Q: The target is the FAD-binding FR-type domain of maize nitrate reductase [NADH] 1.

Target sequence: REKIHCRLVGKKELSRDVRLFRFSLPSPDQVLGLPIGKHIFVCASIEGKLCMRAYTPTSMVDEIGHFDLLVKVYFKNEHPKFPNGGLMTQYLDSLPVGSYIDVKGPLGHVEYT

Starting minibinder: GEAELREEQQAFFESAVNMFAAQLVMLMLYMREKGFSKKEKKKEFKKFRKEMKKEFKKYLKEHPKYVPDEDYLLSEFDDAADALEKDLLK

In silico complex, binder last:
């Protein structure tokens, strides 16, 4: 199965631009099953364009029914070399609780040990 | 082309801070599960934060095509880590 639909169930503002988002998995007894050193892709259609971004979830690998994402939001006009900021992070910050995102994975390229 | 490079740079920086700061959150979850004291949490977090910043800097230097401003991304990592450290000590 290529994509799963995850519902935004919590949003914690750790600072002006740092968020901890909690997403529920499609079933409450499901696990993400992400091996250490792997990541997921968050997928969204933003302004009519498919955008994909890699994120490392912050839940324990045996977390049941949920996973969290730590997101640094990149707003527009904060740095001259990045005038538009980050399209995906702004989109995620704009979502009301109850919205859905699509997730693909896991994919990894960093191994430890 | 140029538009593809800008899109790749945006995808890179939106993911990069998360990739390394997430490790700090994983440590926080571990310490909460194991019942570390506030003093132990602060000590271990600061130690691991230094390690992750070092690894993040190394990662940025390995991808210069996508990193037009290394110092900015390092400062963004520090801002995220500061927010996490504040939350840890609550």
């Amino acid at each position: 199965r290529e994509k799963i639909h995850c519902r935004l169930v919590g949003k914690k503002e750790l600072s002006r631009d740092v968020r901890l988002f909690r997403f529920s998995l499609p079933s409450p007894d499901q696990v993400l099953g992400l091996p250490i050193g792997k990541h997921i892709f968050v997928c969204a259609s933003i302004e009519g364009k498919l955008c994909m971004r890699a994120y490392t979830p912050t839940s324990m690998v045996d977390e049941i029914g949920h996973f969290d994402l730590l997101v640094k939001v990149y707003f527009k006009n904060e740095h001259p070399k990045f005038p538009n900021g980050g399209l995906m992070t702004q989109y995620l910050d704009s979502l009301p609780v109850g919205s859905y995102i699509d997730v693909k994975g896991p994919l990894g390229h960093v191994e430890y040990t | 082309g140029e538009a593809e490079l800008r899109e790749e740079q945006q995808a890179f920086f939106e993911s990069a801070v998360n990739m390394f700061a997430a490790q700090l959150v994983m440590l926080m979850l571990y310490m909460r599960e194991k019942g570390f004291s506030k003093k132990e949490k602060k000590k271990e977090f600061k130690k691991f934060r230094k390690e992750m910043k070092k690894e993040f800097k190394k990662y940025l230097k390995e991808h210069p095509k996508y990193v037009p401003d290394e110092d900015y991304l390092l400062s963004e990592f520090d801002d995220a880590a500061d927010a996490l450290e504040k939350d840890l000590l609550k």

A: All structures and outcomes here come from computed predictions of the interface, not from measurements of binding.

Q: The first design changes A to I at position 21, in binder helix 1, where alanine only grazes target L70. How does it compare with the start, our reference?

A: Predicted binding is reduced. Isoleucine rests against L70, but binder E14 and S15 lose hydrogen bonds to target T89 and A54. The extra bulk may nudge the helix out of place.

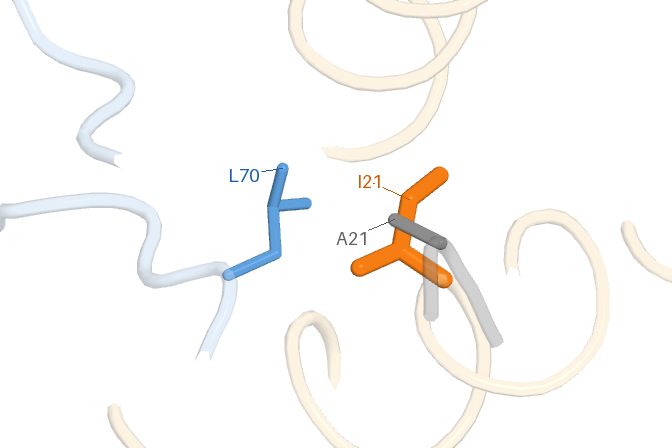
A to I at position 21 beside target L70, with the old side chain gray, the new one orange and target residues blue. In every panel, a dashed line is a polar contact in that particular model; the discussion ignores those that don't recur across predictions.

Q: What about Q to I at position 10 with S to T at position 15? The old helix 1 residues hydrogen-bond to the backbone of target G85 and A54, respectively.

A: Predicted binding is improved, and this becomes the reference. I10 lies against target F82, and T15 against target R53. Added nonpolar contact plausibly outweighs the lost hydrogen bonds, though neither mutation can be credited alone.

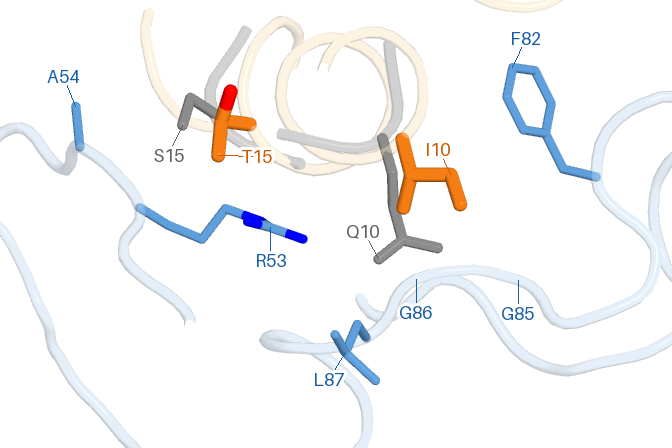
Q to I at position 10 and S to T at position 15, with target R53, A54, F82 and G85.

Q: Binder loop residue D69 touches and hydrogen-bonds to target H79. What does D to Y at position 69 do?

A: It is predicted to destabilize the complex, so aspartate stays. Tyrosine leaves H79 for target F82, and binder E14 loses some packing. The aromatic contact seems a poor substitute for a polar anchor.

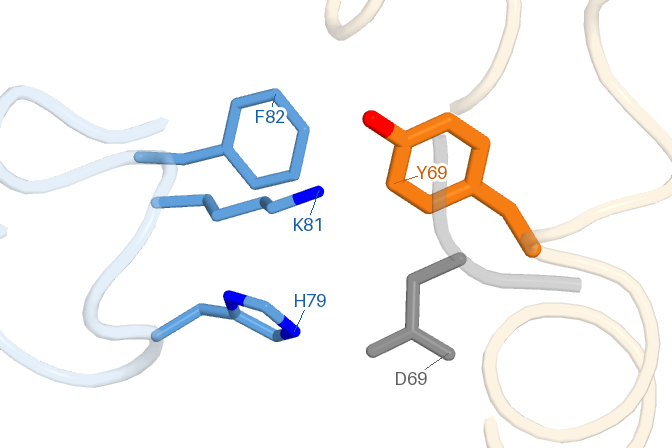
D to Y at position 69, with target H79, K81 and F82.

Q: In helix 1, V25 sits against target T58 and L70. How does V to F at position 25 fare?

A: Predicted binding is essentially unchanged, and the reference keeps valine. The ring also reaches target L20, but binder D87 loses its contacts with target K12 and L14, perhaps cancelling the gain.

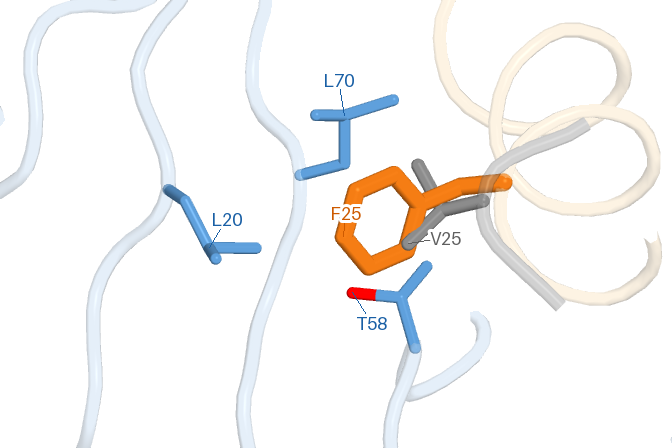
V to F at position 25, with target L20, T58 and L70.

Q: And E to Y at position 76, in helix 3? The glutamate contacts target K72 and Y74, forming a salt bridge with K72 while lying near the target's negatively charged D17.

A: Predicted affinity decreases, and the mutation is dropped. Tyrosine still touches K72 and Y74 and hydrogen-bonds to target E78, but the salt bridge is gone and binder E14 and N18 lose packing. The large ring may disturb these neighbours.

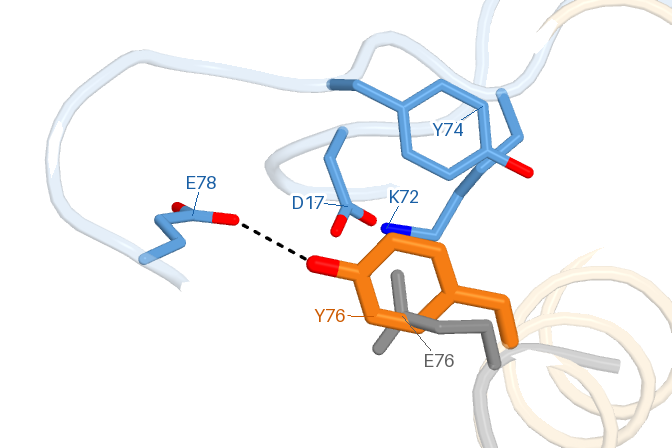
E to Y at position 76, with target D17, K72, Y74 and E78.

Q: Binder Q9, in helix 1, only brushes target F82. What follows from Q to D at position 9?

A: The design scores about level with the reference, which stands. Aspartate makes no lasting target contact, suggesting that this position contributes little.

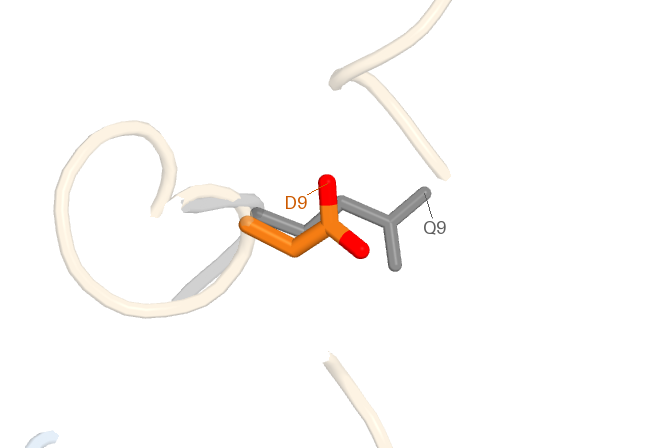
Q to D at position 9, with no target residue near enough to show.

Q: Suppose helix 1 takes V to L at position 25 and M to Y at position 26. Valine touches target T58 and L70, and methionine touches target T58 and S59.

A: Predicted affinity hardly moves, and neither is kept. L25 retains T58 but loses L70, while Y26 switches to target I36. This looks like an even exchange of contacts.

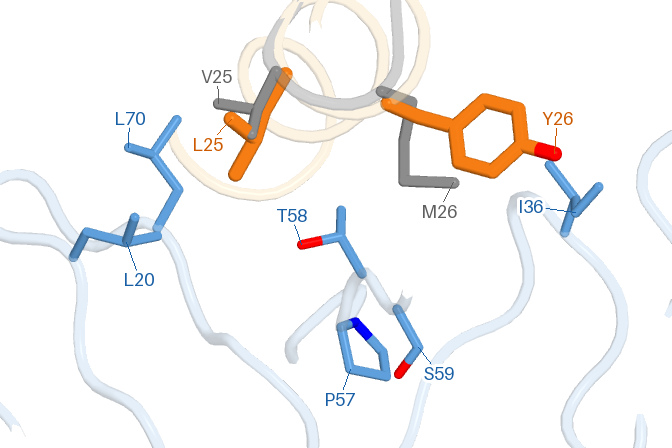
V to L at position 25 and M to Y at position 26, with target I36, T58, S59 and L70.

Q: What about T to N at position 15 with V to M at position 17, in the same helix? Threonine leans on target R53, while valine skims target K72 and Y74.

A: This scores far below the reference and is set aside. N15 hydrogen-bonds to target Y112 and the A54 backbone, while M17 scarcely reaches Y74. The binder shifts, and its E14 loses contacts with target R53, G86 and L87. That disruption may explain the drop, but either mutation could be responsible.

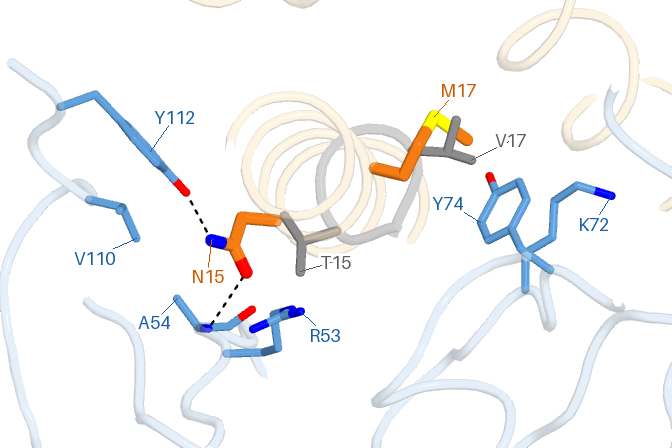
T to N at position 15 and V to M at position 17, with target R53, A54, K72, Y74 and Y112.

Q: How does E to Q at position 76 compare, given the glutamate's salt bridge to target K72 and closeness to target D17?

A: Predicted affinity increases slightly, making this the reference. Glutamine hydrogen-bonds to K72 and stays against target K72 and Y74. It probably eases repulsion from D17 while preserving a polar link to K72, which tyrosine does not.

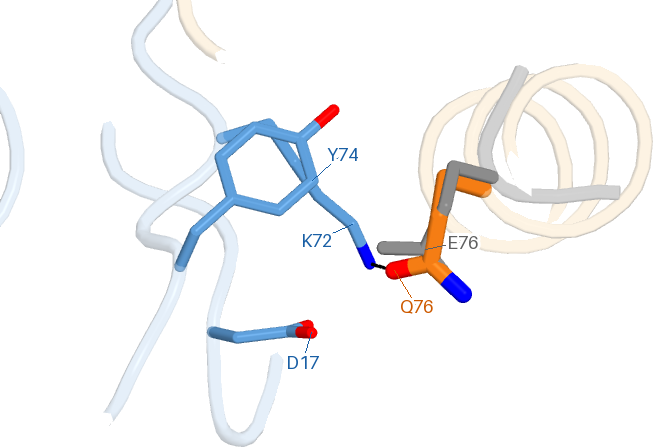
E to Q at position 76, with target D17, K72 and Y74.

Q: In helix 3, D87 forms a salt bridge with target K12 and touches target L14. What does D to E at position 87 change?

A: Predicted binding is about the same, so aspartate remains. Glutamate makes the same contacts, suggesting that either length of acidic side chain fits.

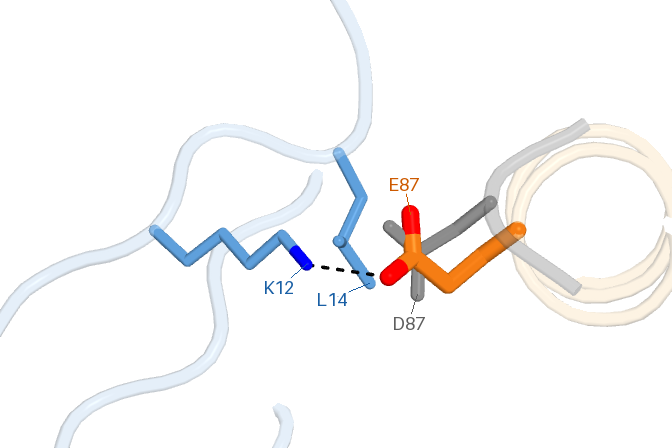
D to E at position 87, with target K12 and L14.

Q: And F to L at position 13, where the helix 1 phenylalanine meets target Y74 and F82?

A: It is predicted to stabilize the complex slightly and joins the reference. Leucine keeps both aromatic partners, and its backbone hydrogen-bonds to Y74. Binder E14 gains a hydrogen bond from its backbone to target Y55, though it loses some packing. The smaller side chain may let the helix settle more comfortably.

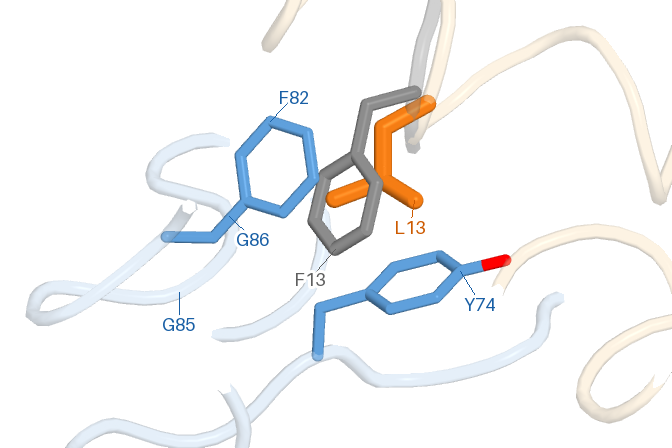
F to L at position 13, with target Y74, F82, G85 and G86.

Q: What happens with D to L at position 69, replacing the loop aspartate that hydrogen-bonds to target H79?

A: Predicted binding is reduced, and the reference holds. Leucine contacts target F82 instead, while binder P68 loses its hold on target K81 and F82. As with tyrosine, giving up the loop's hydrogen bond is a likely cost.

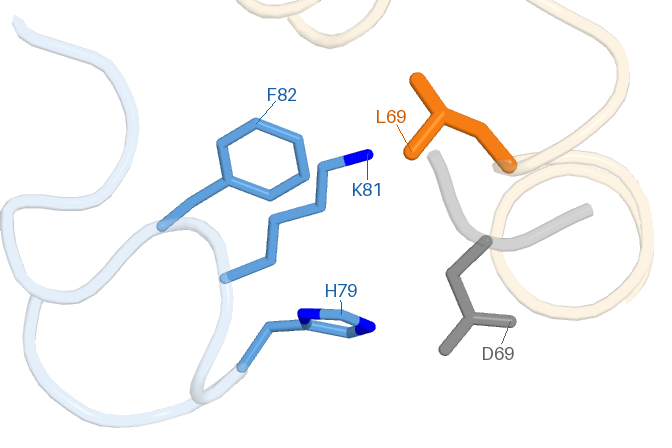
D to L at position 69, with target H79, K81 and F82.

Q: Binder E33, in helix 1, has only marginal contact with target M60. How does E to R at position 33 do?

A: It scores on a par with the reference and is not adopted. Arginine forms a salt bridge with target D62, but such pairs may add little at an interface's edge, where water competes.

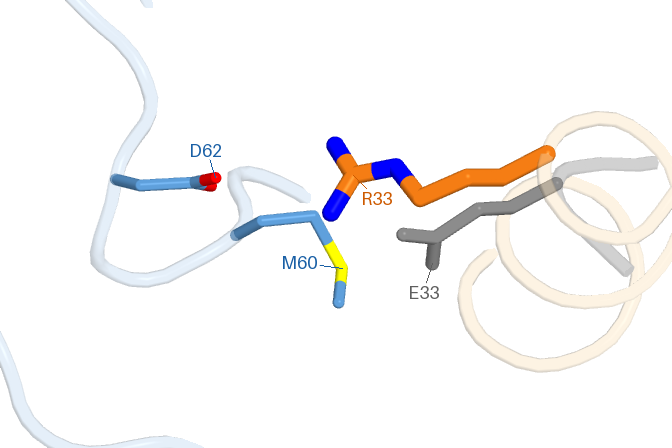
E to R at position 33, with target M60 and D62.

Q: What about M to I at position 26, where methionine now rests on target T58?

A: Predicted binding is effectively unchanged, and methionine stays. Isoleucine only grazes target P57 and T58, so close packing here appears dispensable.

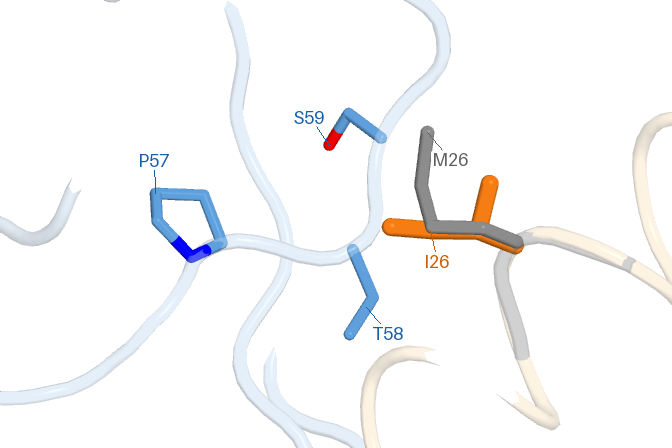
M to I at position 26, with target P57, T58 and S59.

Q: Another design pairs N to Q at position 18 with D to Y at position 69. The helix 1 asparagine touches target Y55 and hydrogen-bonds to the backbone of target T56 and L70, while the aspartate bonds to target H79.

A: Predicted affinity holds about steady, and neither is carried forward. Q18 preserves the asparagine's contacts, and Y69 now hydrogen-bonds to the backbone of target K81. That replacement anchor, or a benefit from glutamine, might offset the cost of tyrosine seen earlier, though the reference has also changed since then.

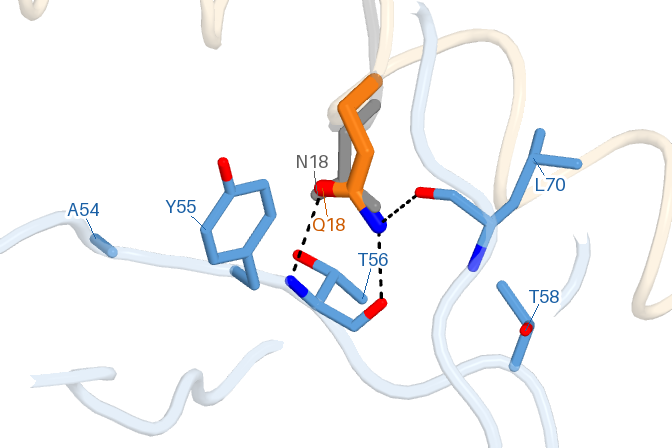
N to Q at position 18, with target Y55, T56 and L70.

Q: And M to L at position 19 with Q to E at position 76? The helix 1 methionine brushes target T56, and the glutamine hydrogen-bonds to target K72.

A: The design scores roughly level, leaving the reference in place. L19 remains at the fringe of T56, while E76 regains both the K72 salt bridge and the like-charge contact with target D17. Glutamine's advantage is probably small, although L19 could mask it.

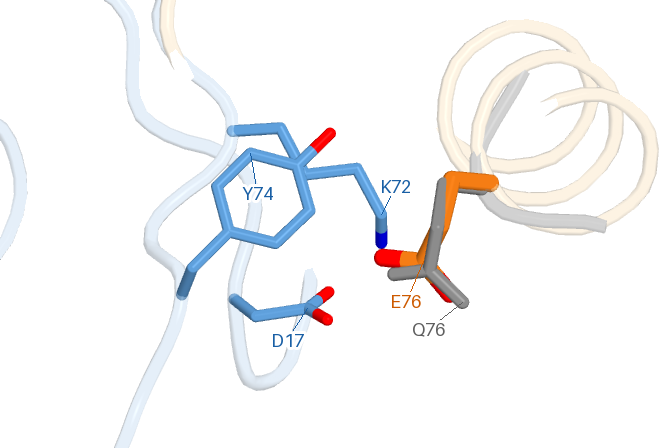
Q to E at position 76, with target D17, K72 and Y74.

Q: Which design ranks best overall?

A: The one combining Q to I at position 10, F to L at position 13, S to T at position 15 and E to Q at position 76. It scores far above the start, with a confidently predicted interface.

Its sequence is: GEAELREEQIAFLETAVNMFAAQLVMLMLYMREKGFSKKEKKKEFKKFRKEMKKEFKKYLKEHPKYVPDEDYLLSQFDDAADALEKDLLK

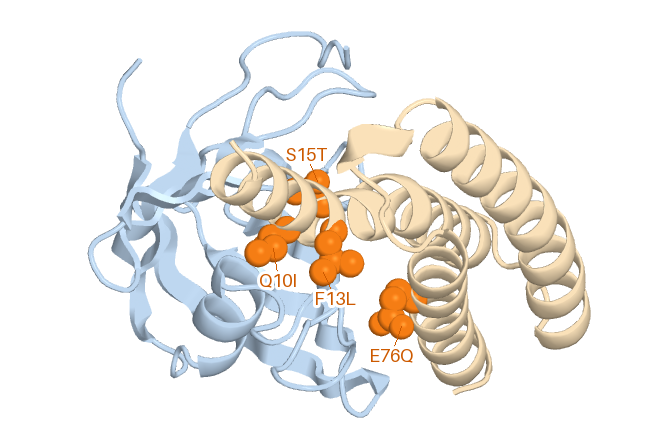
The whole final complex, with the target pale blue, the binder pale orange and side chains that differ from the start as orange spheres.

Q: What does this target want from a binder?

A: The predictions favor a polar centre on helix 1. Binder E14 pairs with target R53 and hydrogen-bonds to the target backbone from L87 to T89, although no mutation tests it directly. An amide at position 18 bonds to the backbone of target T56 and L70. Around these, the favored design places aliphatic I10 against target F82, L13 against target Y74 and F82, and compact T15 against target R53 and A54.

Elsewhere, the predictions favor aspartate at position 69 for target H79 and, narrowly, glutamine at position 76 near target K72 and D17. Either acidic residue at position 87 suits target K12. Binder positions 9, 25, 26 and 33 tolerate the substitutions tried without a predicted gain.

They argue against bulky replacements such as isoleucine at position 21 or tyrosine at position 76, against trading the hydrogen bond at position 69 for nonpolar contact alone, and most strongly against combining asparagine at position 15 with methionine at position 17.